Interviewer: The target is a GH18 domain-containing protein from Pentapetalae, possibly just one domain: MAYDFNSPGRSTVTGPPAALYNPGTQLSGDYGIRSWTQSGSGIPSNKLVLGLPFYGYAWRLVAANNHGFSAPASGPAVSPKGELGYGQIKNFISANRATKVYDAAVGSNYCYAGTTWIGYDDTESIRAKVSYVKQNGLLGYFAWHVGADDDGRTLSRAAASEF

The starting nanobody, numbered sequentially, is: EVQLVESGGGLVQAGGSLRLFCAASGFTFGNANAAWLRQAPGKRREWVALILGGGTLAYADSVKDRFTISRDNAKNTVSLQMNSLKPEDTAIYFCARELQPGLFLWGQGTQVTVSS

Modelled complex:
Amino acid sequence: MAYDFNSPGRSTVTGPPAALYNPGTQLSGDYGIRSWTQSGSGIPSNKLVLGLPFYGYAWRLVAANNHGFSAPASGPAVSPKGELGYGQIKNFISANRATKVYDAAVGSNYCYAGTTWIGYDDTESIRAKVSYVKQNGLLGYFAWHVGADDDGRTLSRAAASEF
Amino acid sequence: EVQLVESGGGLVQAGGSLRLFCAASGFTFGNANAAWLRQAPGKRREWVALILGGGTLAYADSVKDRFTISRDNAKNTVSLQMNSLKPEDTAIYFCARELQPGLFLWGQGTQVTVSS
Repeated sequence: MAYDFNSPGRSTVTGPPAALYNPGTQLSGDYGIRSWTQSGSGIPSNKLVLGLPFYGYAWRLVAANNHGFSAPASGPAVSPKGELGYGQIKNFISANRATKVYDAAVGSNYCYAGTTWIGYDDTESIRAKVSYVKQNGLLGYFAWHVGADDDGRTLSRAAASEF
Repeated sequence: EVQLVESGGGLVQAGGSLRLFCAASGFTFGNANAAWLRQAPGKRREWVALILGGGTLAYADSVKDRFTISRDNAKNTVSLQMNSLKPEDTAIYFCARELQPGLFLWGQGTQVTVSS
């Protein structure tokens, strides 16, 4: 898998939905690519395309002051299953003046305001994933659910400028 | 070896039709999500048509009502019927099959050229 690793339906703690790296676990894009390229009749990396998720997941935090990865959560937030498109996430950030965080070791973004925590991809993590595509000789990238980008196509343009 | 092979491309006059085929070799398409994409000269790759594991279909606005994606599990293929072709449809067409969420196997592509 390269995305949907963590969601409110899968976990009672916050976590990166589409981590690029997650050392010590199998829940990352890097692990998935290595698994398909290094097994017996492994697929050549130049036939693989990395999907870029233009969506994220929202959790309801148990305590507003515990807002990192693996923070206790009571369920989905904002939507019935917690899923939000990038445009909706940007609206949330603007409307609530949410704090944005990029974790470079994981290659994932999140934001929070009050008891709402959203793991998602933003320009930083998209650029990191596109750089990964180039460095590892993948065929390319593919934006999944492109209609979920914002009106200015912020994630699409970040991916293109890095590629 | 595990691969996707596109076929059925070629030169066609505007208003004509083509049918592209994507054959899986070394594995089964099954009910995995699959797509057709294209890349025109000087343009970025764009999605064209999707077929999801549950049978849901989606099309880009530029091809809606002219193109039809279908799956034939007995032949281990996904196909794209392209009708009412326009010069703007000229592109290399690629087949993609999802291996796992967020990771896609792509074929090498087949050229479609639509003459005016």

Designer: All structures and binding outcomes here are computed, with no affinity measurements behind them.

Interviewer: What do G102D and L103M do in CDR3?

Designer: They are predicted to weaken binding. Originally, Gly102 hydrogen-bonds through its backbone to the target's Tyr3 and Gly51, while Leu103 rests against target Ile33, Trp36 and Leu48. The variant has no reliable pose, so neither swap can be singled out.

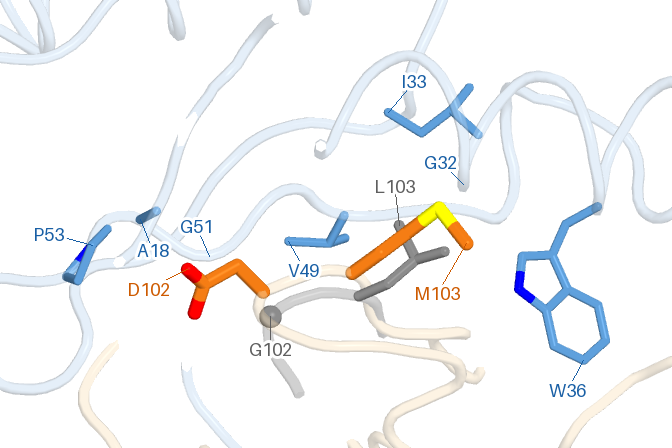
G102D and L103M near target Ile33, Trp36 and Gly51, with old side chains gray, new ones orange and target residues blue. These views use one predicted model apiece and draw its polar contacts as dashes; some don't hold up in repeat predictions, and the text doesn't count them.

Interviewer: And L50P, L99Y, L103F and L105I?

Designer: A predicted loss against the starting design. These leucines lay against the target's Trp144 (from CDR2), Trp36, Ile33 and Lys47. Proline and larger rings might disturb that fit, but the variant's placement is too uncertain to tell.

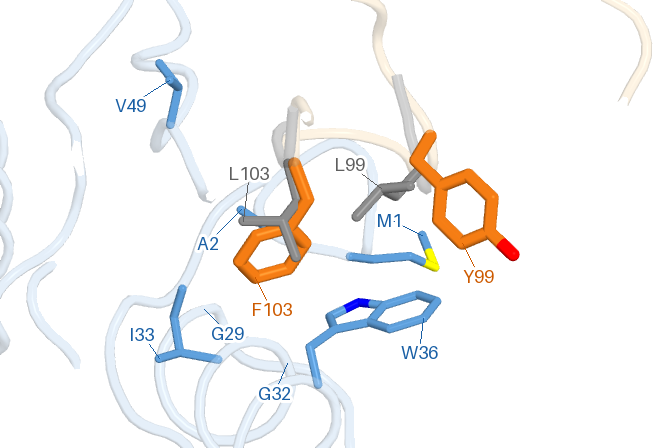
L103F and L99Y near target Ile33 and Trp36.

Interviewer: What about L50I, L99D, P101F and F104D?

Designer: The modelled interaction gets weaker, with no dependable pose. Pro101 had touched target Met1 and Tyr3. Aspartates may be poor substitutes for Leu99 and Phe104, which met aromatic target residues: Trp36 for the former, Phe142 and Trp144 for the latter.

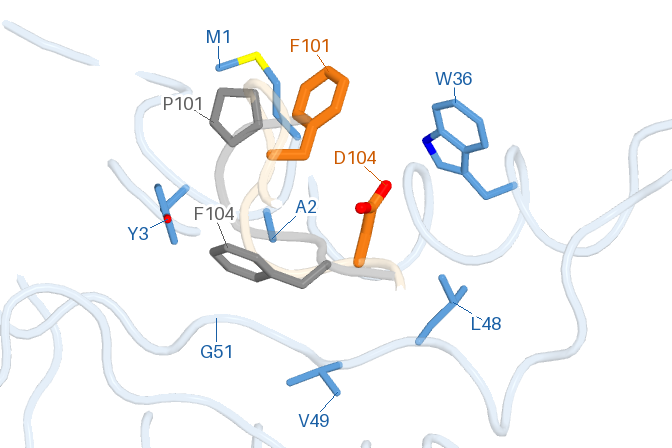
P101F and F104D overlaid on the earlier pose, near target Met1, Tyr3 and Val49.

Interviewer: Suppose the swaps are L99M and P101I?

Designer: That pair is predicted to weaken binding. Both positions stay hydrophobic, yet no convincing pose emerges. Perhaps shape matters, either leucine's against target Trp36 or proline's rigid ring beside the target's N-terminus.

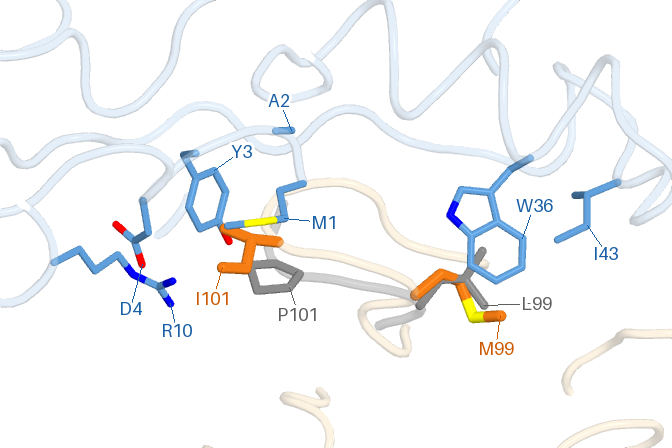
P101I and L99M near target Met1, Tyr3 and Trp36.

Interviewer: How do L50W, P101R, L103M and F104K fare?

Designer: They bring a predicted loss. Positive charges replace Pro101 and Phe104, which both lay against nonpolar target side chains. That may be costly, though without a trustworthy pose the cause stays open.

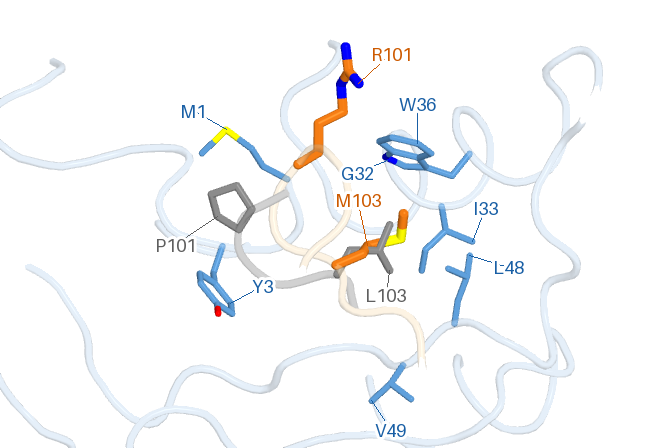
P101R and L103M overlaid on the earlier pose, near target Tyr3, Ile33 and Trp36.

Interviewer: What does G102M do alone?

Designer: It is predicted to strengthen binding, giving a new best design so far. Methionine keeps the backbone bond to target Gly51 and reaches the target's Phe5, Ala18, Ala19, Gly29, Leu50 and Lys129. Its flexible, nonpolar side chain seems to fill space glycine left empty, outweighing lost hydrogen bonds to target Tyr3 and Met1.

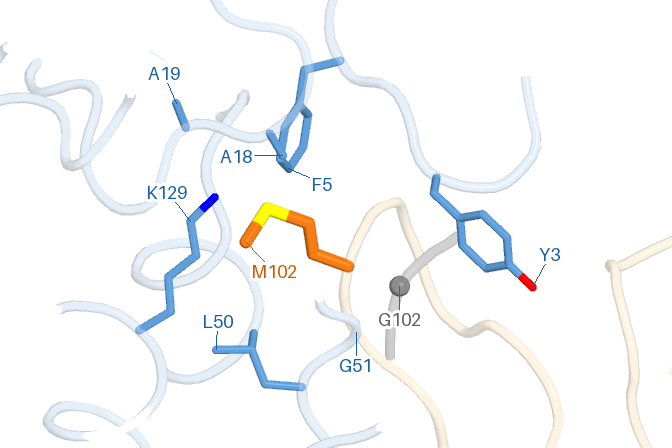
G102M among target Phe5, Ala18, Ala19, Leu50 and Lys129.

Interviewer: On top of that, A32S, N33Q, A58H and L103I?

Designer: The modelled interaction gets stronger, and all four carry forward. Ile103 keeps leucine's contacts with target Gly32, Ile33, Trp36 and Leu48. In CDR1, Gln33 only grazes target Ala2, where asparagine sat closely, and positions 32 and 58 make no lasting contact. The binder's Phe27 gains target Trp36 and Leu105 shifts from target Ile43 to Lys47, but Glu1 loses its salt bridge to Lys47. No single swap clearly explains the gain.

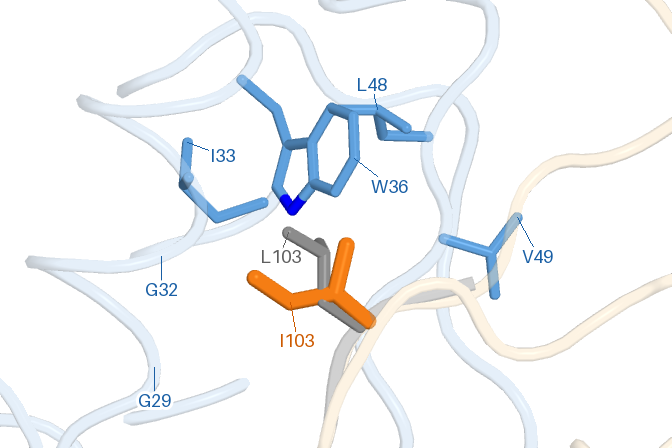
L103I beside target Gly32, Ile33, Trp36 and Leu48.

Interviewer: Then L50D and L99T?

Designer: A predicted loss against the best design so far. Asp50 still meets target Trp144, and Thr99 adds a hydrogen bond to target Trp36. However, the binder's Gln100 loses its own bond to that tryptophan, and Ile103 loses contact with it. Polar groups probably cover these rings less well than leucines.

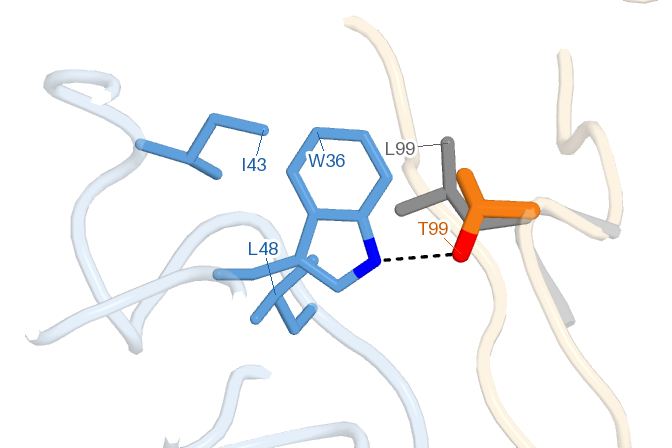
L99T near target Trp36, Ile43 and Leu48.

Interviewer: What happens with H58F, L99V, M102L and F104Y?

Designer: Together they are predicted to weaken binding sharply, and no credible pose remains. Branched leucine may not fit where Met102 did, but the residues meeting target Trp36 and Phe142 change too, so that is conjecture.

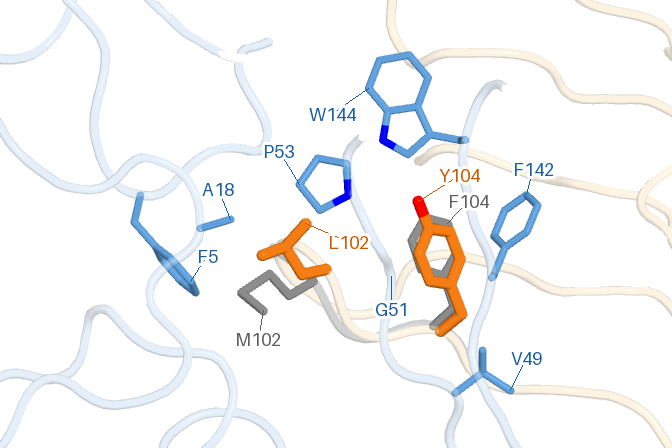
M102L and F104Y near target Phe5, Gly51 and Phe142.

Interviewer: And L99V with L105Y?

Designer: The modelled interaction weakens. Val99 still touches target Trp36, while Tyr105 trades target Lys47 for Ile43. Met102 loses target Ala19 and Ile103 loses Trp36, suggesting a less snug CDR3.

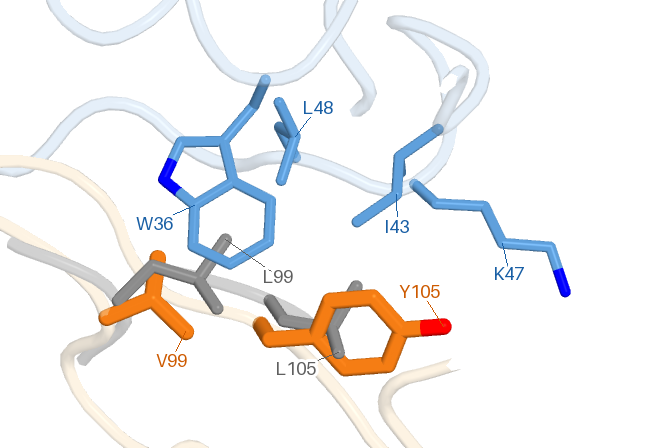
L105Y and L99V near target Trp36, Ile43 and Lys47.

Interviewer: What about G53S in CDR2?

Designer: Predicted binding is essentially unchanged, and the swap is not kept. Neither glycine nor serine makes steady contact with the target, although the binder's Leu105 picks up target Ile43.

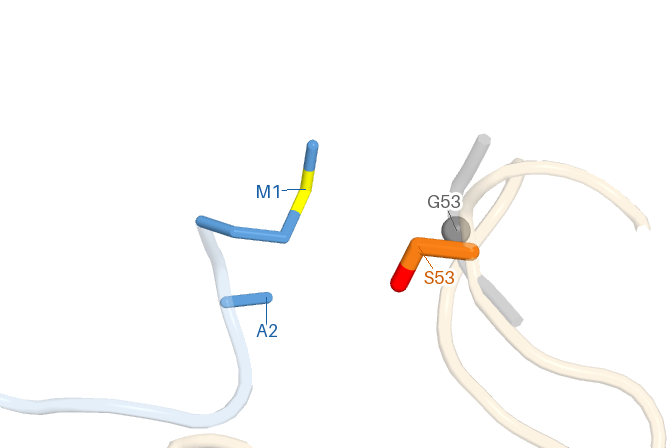
G53S with target Met1 and Ala2.

Interviewer: How about L50F, P101K, F104Y and L105Y?

Designer: A predicted loss, despite added contacts. Phe50 gains target Phe142, Lys101 gains target Asp4, and Tyr105 spans target Ile43 and Lys47. Meanwhile Tyr104 loses target Tyr3, Met102 loses Ala19, and Phe27 leaves Trp36. Touching more residues need not mean fitting better.

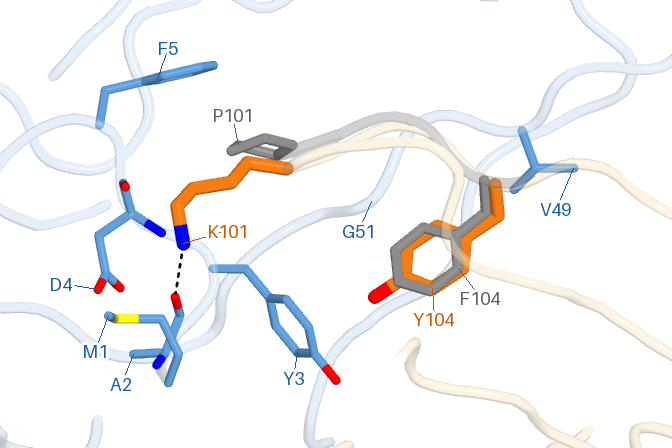
F104Y and P101K near target Tyr3, Asp4 and Val49.

Interviewer: What does L99Y do by itself?

Designer: The modelled interaction gets much weaker, and the pose becomes unreliable. Leu99 sat against target Trp36, and this isolated swap suggests the site cannot take tyrosine's larger, hydroxyl-bearing ring.

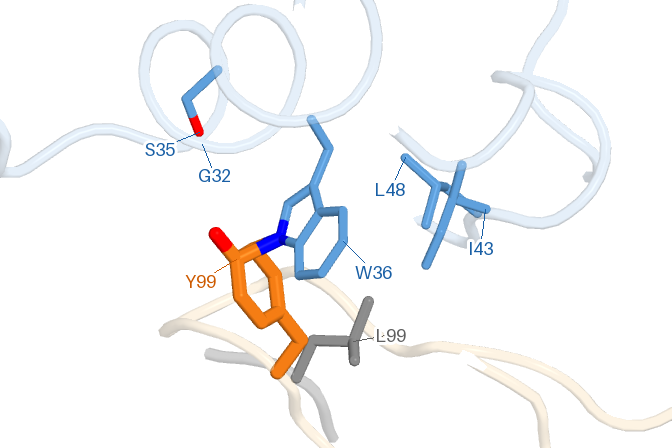
L99Y near target Ser35, Trp36 and Ile43.

Interviewer: And F27V with L52E?

Designer: A predicted gain, making this the best design so far. Val27 only brushes target Trp36, and Glu52 in CDR2 leaves target Trp144 and scarcely reaches Met1. Elsewhere, the binder's Trp47 gains target Trp144 and its Leu50 gains Phe142. The nanobody may settle better on those rings, but neither swap is isolated.

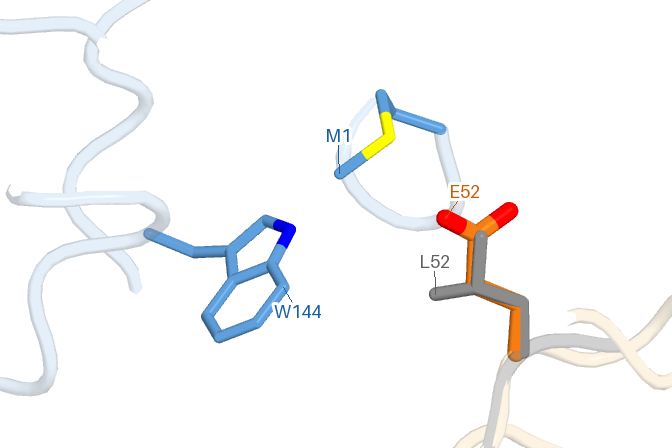
L52E near target Met1 and Trp144.

Interviewer: From there, L50V and L99V?

Designer: They give a large predicted loss. The valines still touch target Trp144 and Trp36 respectively, but the binder's Val50 and Ala35 miss target Phe142, Pro101 loses target Asp4, and Gln100 loses its hydrogen bond to Trp36. Valine may be too short at either position or both.

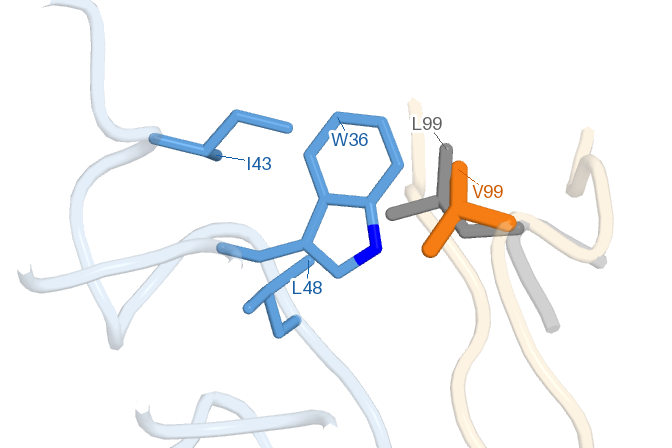
L99V near target Trp36, Ile43 and Leu48.

Interviewer: Which design comes out best overall?

Designer: The one carrying F27V, A32S, N33Q, L52E, A58H, G102M and L103I. It is predicted to bind far more strongly than the start, with moderate confidence in its interface.

Its sequence is: EVQLVESGGGLVQAGGSLRLFCAASGVTFGNSQAAWLRQAPGKRREWVALIEGGGTLHYADSVKDRFTISRDNAKNTVSLQMNSLKPEDTAIYFCARELQPMIFLWGQGTQVTVSS

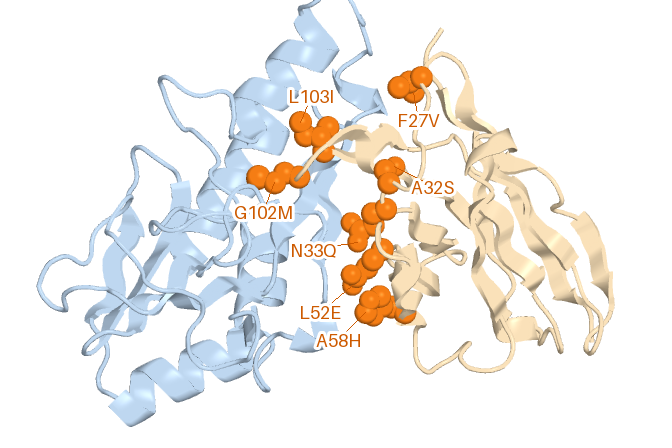
The final complex, with the target pale blue, the binder pale orange and changed side chains as orange spheres.

Interviewer: So what does this target want from a binder?

Designer: The predictions favor a largely hydrophobic CDR3 whose backbone pairs with the target's: Met102 with Gly51, Phe104 with Val49, and the adjoining framework Trp106 with Lys47. Methionine at 102, reaching toward target Phe5 and Ala19, is the only gain traced to a single swap.

Around it, they favor Leu99 and hydrogen-bonding Gln100 against target Trp36, Pro101 beside target Phe5, isoleucine or leucine at 103 against target Ile33 and Leu48, and Leu105 on target Lys47. The binder's Leu37, Trp47, Leu50 and Phe104 cover the aromatic patch formed by target Phe142 and Trp144.

The clearest thing to avoid is tyrosine at 99. Other replacements at binder positions 50, 99, 101, 104 and 105, whether charged, smaller or bulkier, appear only in variants with predicted losses, though always in combination, so each is less certain individually.